Researcher: The target is a ricin B lectin domain-containing protein from Streptomyces: MARIIRAALAMAGSVAALAGGMTTAHAADTAPLSAAPAAETVVQLQVAGSGKCLDIPGASKADGKRAQQYTCNGTNAQQWRTVPVDKSAFELRSVASGKCLEVRRESTEVRAEVGQWGCKGLKHQRWQFVLVDPVEKLFQLRPTHVKDRCLDIPGGKKDNGVLAQQWYCNQTPAQLWRITPVSPAK

The starting minibinder is: SVVEEVIREKEEEIERLKKEGSKQAKAMIEILRFLIEILKGIKLYPQKDGSTIVVMRVHNRVFVFTAKNPEDMRRKLKALLTLAIILVDHQ

A model of the two together, with the target as the first chain:
Amino acid sequence: MARIIRAALAMAGSVAALAGGMTTAHAADTAPLSAAPAAETVVQLQVAGSGKCLDIPGASKADGKRAQQYTCNGTNAQQWRTVPVDKSAFELRSVASGKCLEVRRESTEVRAEVGQWGCKGLKHQRWQFVLVDPVEKLFQLRPTHVKDRCLDIPGGKKDNGVLAQQWYCNQTPAQLWRITPVSPAK
Amino acid sequence: SVVEEVIREKEEEIERLKKEGSKQAKAMIEILRFLIEILKGIKLYPQKDGSTIVVMRVHNRVFVFTAKNPEDMRRKLKALLTLAIILVDHQ
Repeated sequence: MARIIRAALAMAGSVAALAGGMTTAHAADTAPLSAAPAAETVVQLQVAGSGKCLDIPGASKADGKRAQQYTCNGTNAQQWRTVPVDKSAFELRSVASGKCLEVRRESTEVRAEVGQWGCKGLKHQRWQFVLVDPVEKLFQLRPTHVKDRCLDIPGGKKDNGVLAQQWYCNQTPAQLWRITPVSPAK
Repeated sequence: SVVEEVIREKEEEIERLKKEGSKQAKAMIEILRFLIEILKGIKLYPQKDGSTIVVMRVHNRVFVFTAKNPEDMRRKLKALLTLAIILVDHQ
């Protein structure tokens, strides 16, 4: 309820320095909120082919831990904070570790490993979400350091523990993702 | 303005999609209409340094960001409108 519209009304006075003679609602409307707190949404990422969730095994905090698919279980190992960055992209930060989903070693090749690593602000740790199926709301997740690459579950396999990879974008269920907001991690 | 340009682009896409008539086109039209309503509600606060503070409401969430210039605004809007699509089913 008390969002910016209410802050806009309440801004008739909080930040007088911006306009001299401002009302509280006006001052609240002009309070800068940096990009960091403004746009985070925690999501699960469910691949269409298996119905399983993108997961960091054991909720590991280690750099280099590879992402896998696993039965959706609502844990922070399967929760990702979406952090908007420039160039119309997002970081995907593991709720469990705070680390960024990335293509290992900035590889441009198919079959490249996808896992978590400390966030560096680099293109291989940034993802574009491309809506492919507007009826089912399925997205491609495309790393931004390379073209024609998608987050993929190899071979459309359905087993728990199958490790995610970078692959050609082919619009198959193995690389189409349902992105669902979740409650903040416990 | 950048916001008006983005609205116009989406309106043009709606008109193209109306000619297709498929289930996918109809679903995309509804998404685009939702995004246009969000865009129409944006508030802009120009700052002394030439940047603009942008306030965008998506249902019960509020997104506030600073745009350094028009190109930066367009890029940030695109990311946040993508989040709006994700949020539309989870009020």

Modeller: All structures and binding effects discussed here are predictions; none is a measurement.

Researcher: Which direction does predicted binding move with Arg61Val?

Modeller: Downward. Arg61, on the binder's third strand, only grazes target Glu40 and Thr41. Valine instead rests against target Ile4 and Ala7. As the binder shifts, its Ile31 reaches target Lys137, but its Leu80 leaves target Pro84. The starting design remains the current lead.

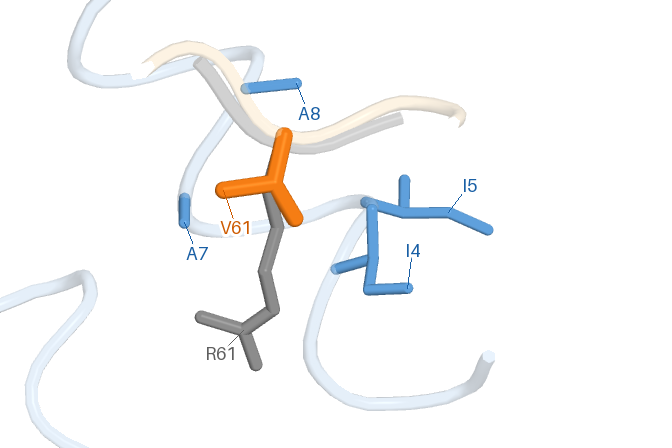
Arg61Val, with the old binder laid onto the new pose: old side chain gray, new one orange, and target Ile4, Ile5, Ala7 and Ala8 blue. Dashes in these pictures mark polar contacts in a single prediction; the description keeps to bonds found in a majority of the models.

Researcher: What would you expect Asn60Gln with Ile86Glu to do to binding?

Modeller: Probably weaken it greatly. Binder Asn60, in a loop, has no stable target contact, but Ile86 on helix 3 nestles among target Phe129, Phe139, Ile179 and Pro181. The variant cannot be placed reliably. Putting a charge in that hydrophobic patch is the likely cause, though neither substitution is tested alone.

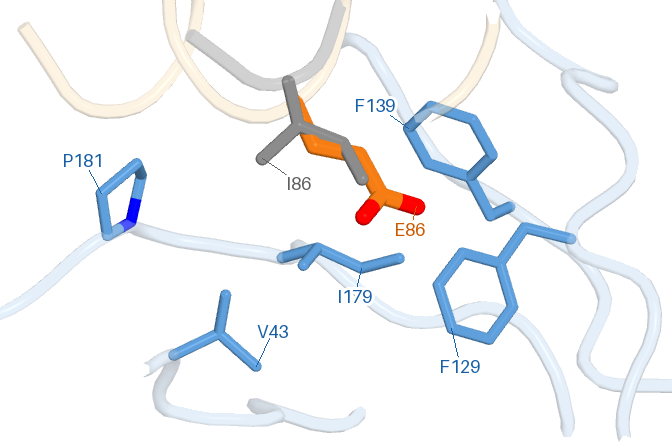
Ile86Glu, laid onto the earlier design's pose, with target Val43, Phe129, Phe139, Ile179 and Pro181.

Researcher: Is the Arg75His variant worse at binding than the current lead?

Modeller: No, it's predicted to be far better, and it becomes the current lead. On binder helix 3, both residues lie against target Lys87 and make a backbone hydrogen bond to target Ser88. Histidine adds further hydrogen bonding to Ser88, suggesting that its compact polar ring suits this loop. The gain comes despite a shift that loosens binder Leu80 from target Pro84.

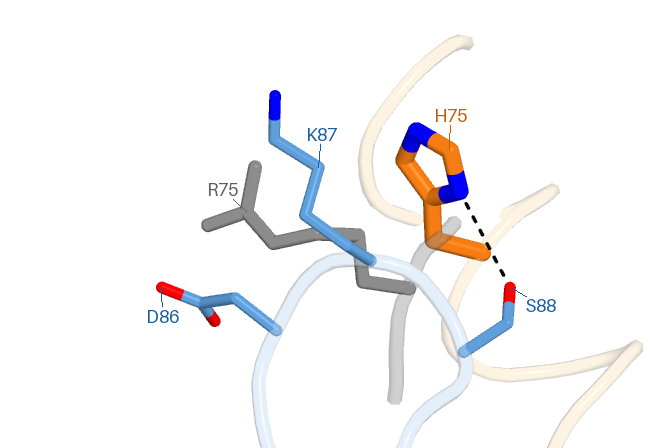
Arg75His with target Asp86, Lys87 and Ser88.

Researcher: What consequence does Val62Thr with Lys78His have for binding?

Modeller: Essentially none is predicted, so neither is kept. On binder strand 3, Val62 brushes target Pro32 and Ser34, while threonine finds no steady partner. On helix 3, histidine leans on target Ser88 as Lys78 does, although binder Ala79 slips away from that serine.

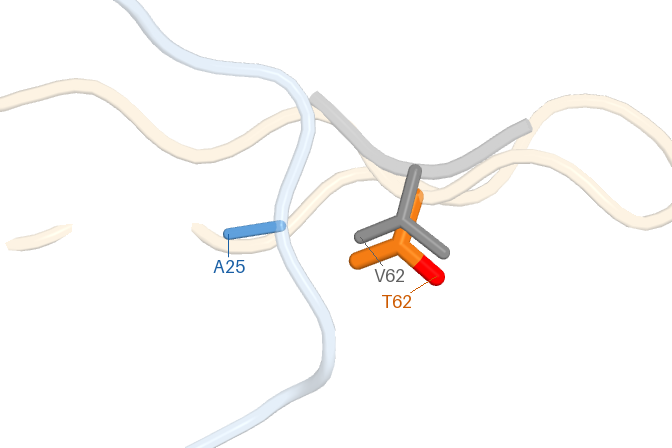
Val62Thr, with the old binder laid onto the new pose and target Ala25 shown.

Researcher: Should Ile31Asn with Arg61Ala be considered a gain-of-binding variant?

Modeller: No, predicted binding falls sharply. Ile31, on binder helix 2, sits against target Pro134 and Lys137, whereas polar asparagine only skims them and Leu131. Alanine gives up Arg61's faint contact with target Thr41. Target Ser88 also loses a hydrogen bond from binder His75 and its contact with binder Lys78. Either substitution, or both, could be responsible.

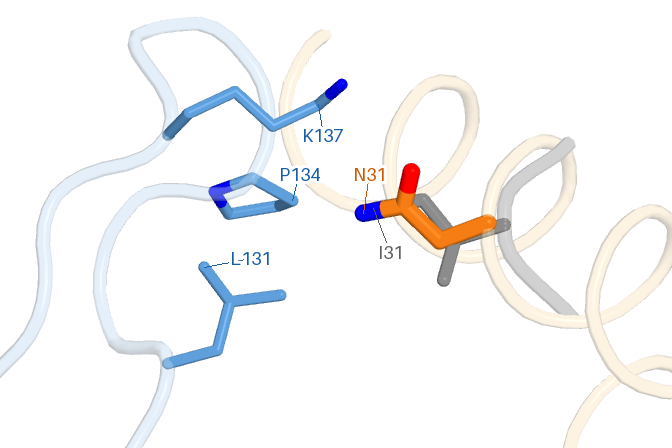
Ile31Asn with target Leu131, Pro134 and Lys137.

Researcher: Which way does predicted binding move with Val62Thr alone?

Modeller: It stays about flat, and the current lead stands. The binder shifts, and threonine settles against target Leu33 in place of valine's light contacts with Pro32 and Ser34. The position seems to tolerate a polar side chain of similar size.

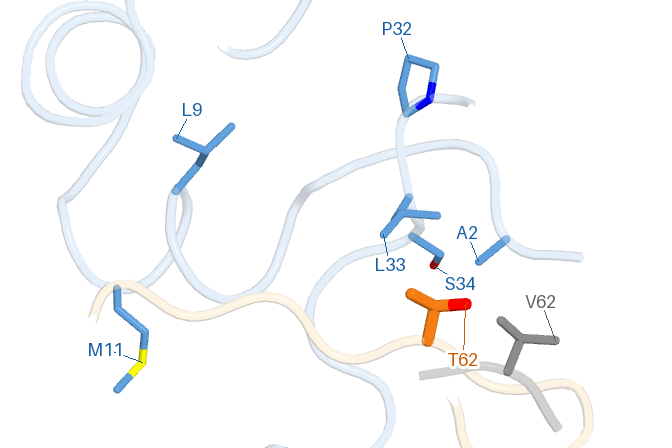
Val62Thr with target Ala2, Leu9, Met11, Pro32, Leu33 and Ser34.

Researcher: What would you expect His90Val to do to binding, if anything?

Modeller: Probably nothing, so histidine stays. In the binder's terminal loop, it touches target Thr180 and Pro181. The smaller valine keeps only Pro181, which suggests that the Thr180 contact contributes little.

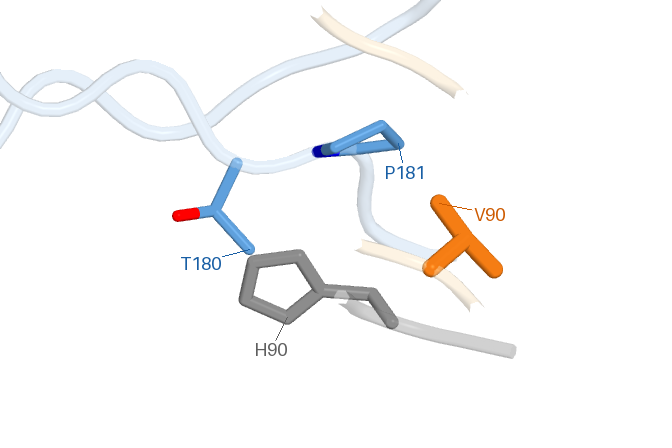
His90Val with target Thr180 and Pro181.

Researcher: Is Ile85Arg worse at binding than the current lead?

Modeller: Yes, far worse in the prediction. Ile85, on binder helix 3, lies against target Phe139. With arginine, the binder adopts a different pose and the new side chain merely grazes target Leu131. A long, charged residue probably fits poorly beside this hydrophobic surface.

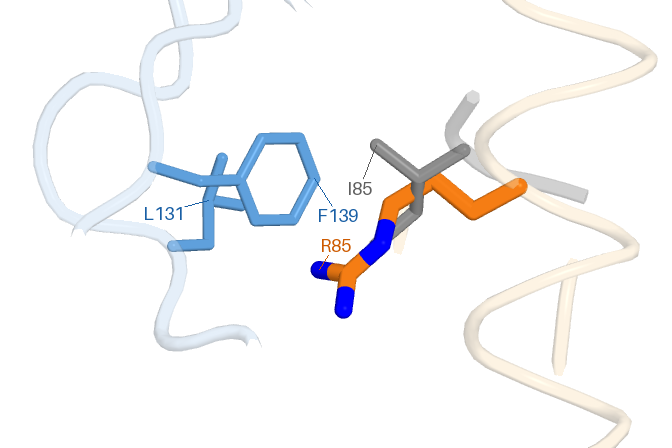
Ile85Arg with target Leu131 and Phe139.

Researcher: What consequence does Arg61Leu have?

Modeller: Predicted binding becomes much weaker. Binder Arg61 only brushes target Thr41; leucine has no lasting target contact, and the pose shifts. So small a contact change does not explain so large a loss.

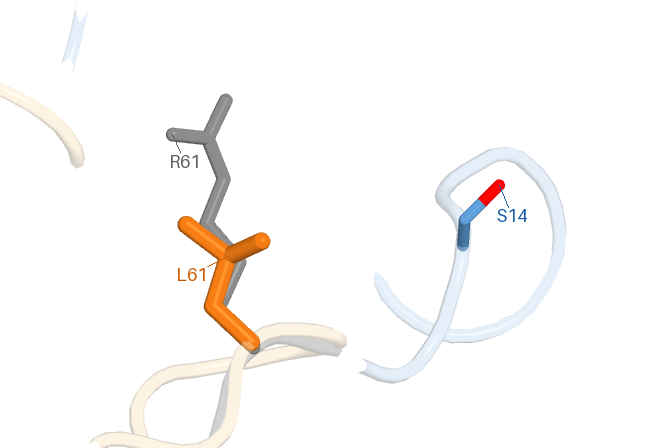
Arg61Leu, with the old binder laid onto the new pose and target Ser14 shown.

Researcher: Does Val88Tyr count as a gain-of-binding variant?

Modeller: No, it's predicted to be neutral and is not kept. Val88, on binder helix 3, scarcely reaches target Lys137. In the variant, binder Tyr88, Ile85 and Ile86 form backbone hydrogen bonds with that lysine. However, binder Asp89 loses its salt bridge to it, and binder His90 leaves target Pro181. These changes may cancel out.

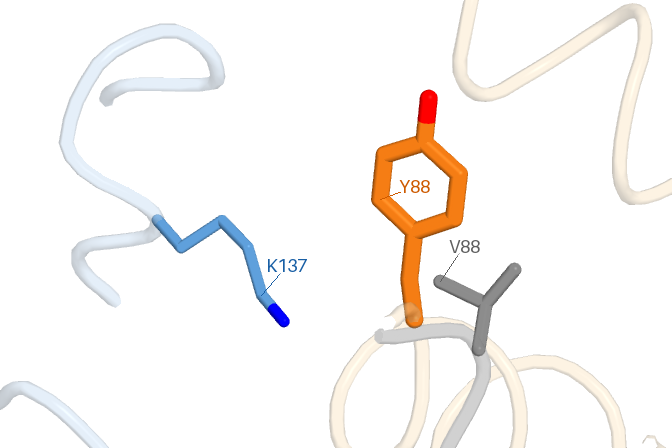
Val88Tyr with target Lys137.

Researcher: Which direction does predicted binding move with Leu80Tyr?

Modeller: Upward. Leu80, on binder helix 3, hardly touches target Pro84, whereas tyrosine packs against it. Aromatic rings often pair well with proline, and the longer side chain plausibly closes a gap. Tyr80 joins His75 in the current lead.

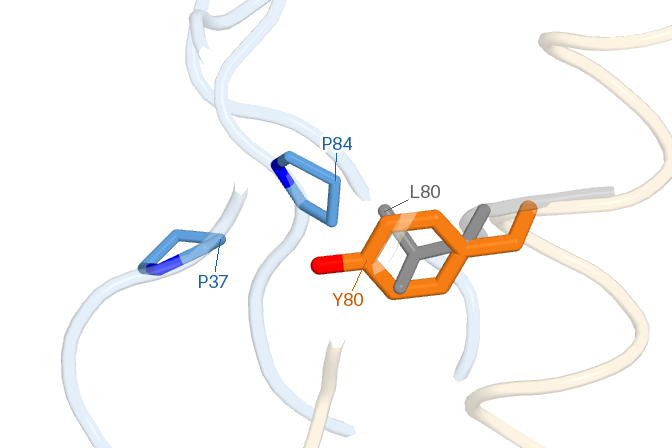
Leu80Tyr with target Pro37 and Pro84.

Researcher: What would you expect from Ala79Gly together with His90Phe?

Modeller: Probably no change in binding, so neither carries forward. On binder helix 3, glycine loosens alanine's contact with target Ser88 and Phe90. At binder position 90, phenylalanine touches target Lys137, as histidine does in the current lead. Binder Ile85 and Val88 gain backbone hydrogen bonds to Lys137, perhaps offsetting hydrogen bonds lost from binder Arg61 to target Thr41 and from binder His75 to target Ser88.

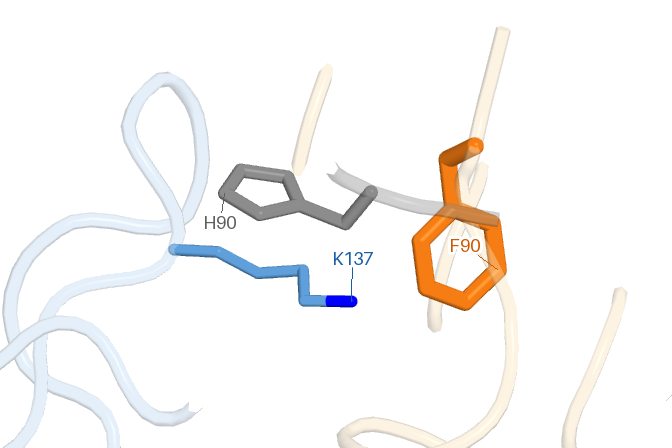
His90Phe, with the old binder laid onto the new pose and target Lys137 shown.

Researcher: Is Gly41Gln with Val88Lys worse at binding than the current lead?

Modeller: No, it's predicted to be better, and both substitutions are kept. The contacts don't explain why. Binder position 41, on helix 2, has no stable target contact before or after, and Lys88 brings a positive charge near target Lys137, which is normally unfavorable. Replacing glycine might steady the helix, but neither substitution can be credited separately.

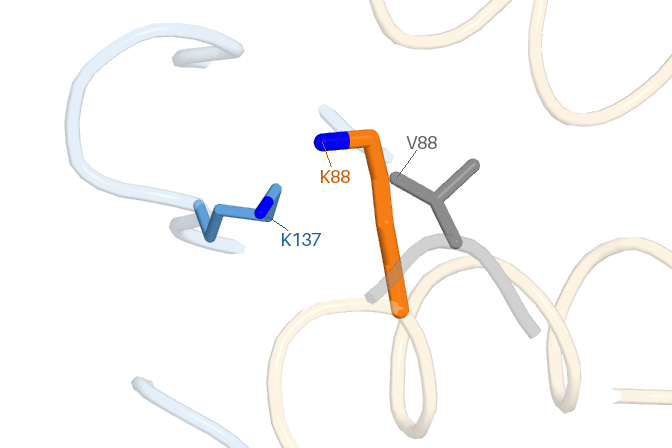
Val88Lys with target Lys137.

Researcher: What consequence does Val64Glu with His90Phe have?

Modeller: Predicted binding is about unchanged, so the current lead stays. On binder strand 3, Val64 has no steady target partner, and glutamate only skims target Ala35. The binder's new phenylalanine keeps histidine's contact with target Pro181 and adds Thr180, while binder Ile86 loses Pro181.

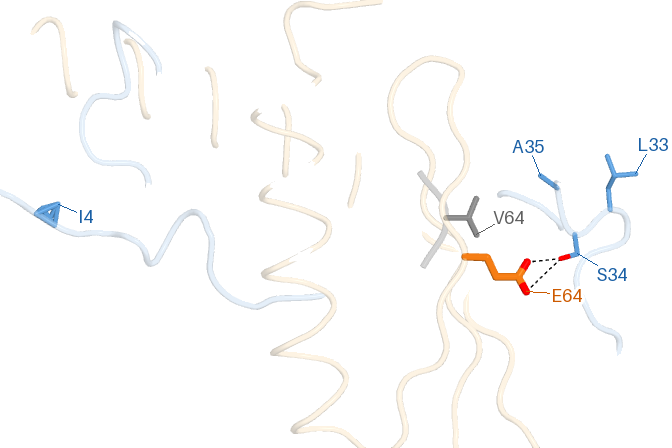
Val64Glu with target Ile4, Leu33, Ser34 and Ala35.

Researcher: Should Arg57Phe be considered a gain-of-binding variant?

Modeller: No, its predicted effect is neutral, and it is not kept. The pose shifts, but neither side chain on binder strand 2 consistently engages the target, which may be why exchanging a charge for a ring matters little.

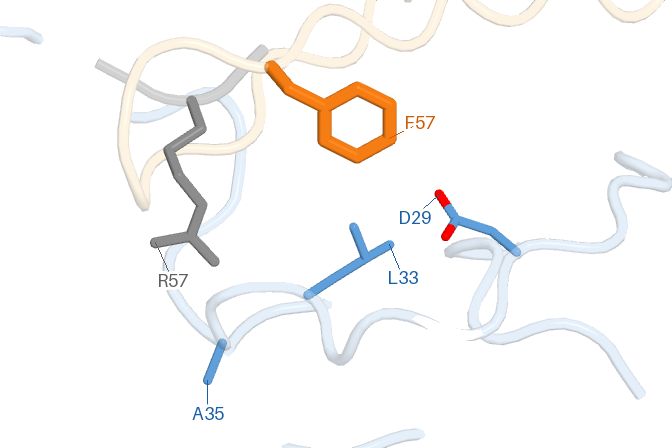
Arg57Phe with target Asp29, Leu33 and Ala35.

Researcher: Which design ranks best overall?

Modeller: The one carrying Gly41Gln, Arg75His, Leu80Tyr and Val88Lys. It is predicted to bind far better than the start, with a confidently modelled interface: SVVEEVIREKEEEIERLKKEGSKQAKAMIEILRFLIEILKQIKLYPQKDGSTIVVMRVHNRVFVFTAKNPEDMRHKLKAYLTLAIILKDHQ

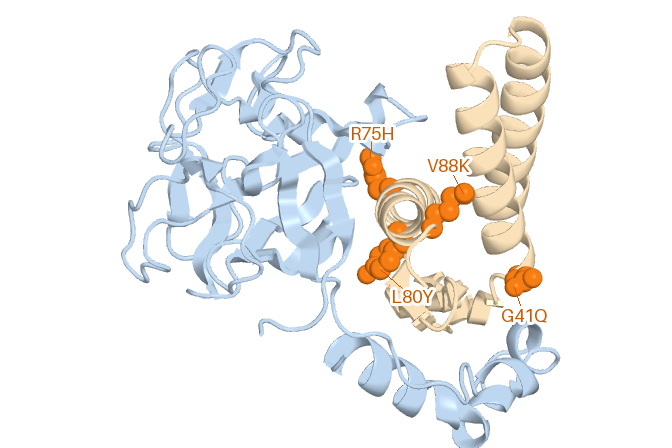
The final complex, with the target pale blue, the binder pale orange and side chains that differ from the start as orange spheres.

Researcher: What does this target want from a binder?

Modeller: The predictions favor a largely hydrophobic face on binder helix 3. Ile86 sits among target Phe129, Phe139, Ile179 and Pro181, while binder Ala79, Thr82 and Leu83 cover target Phe90. On the same helix, they favor histidine at 75, hydrogen bonding to target Ser88, and tyrosine at 80, against target Pro84. On binder helix 2, nonpolar Ala27, Met28 and Ile31 gather around target Pro134, and in the terminal loop Asp89 forms a salt bridge with target Lys137.

They also favor keeping binder Arg61 and pairing Gln41 with Lys88, for unclear reasons. Binder positions 57, 62, 64, 78 and 90 tolerate the substitutions tried, without predicted gain. Avoid arginine at 85 and aliphatic replacements at 61. A charge at 86 or a polar residue at 31 also looks unfavorable, though that evidence comes only from paired substitutions.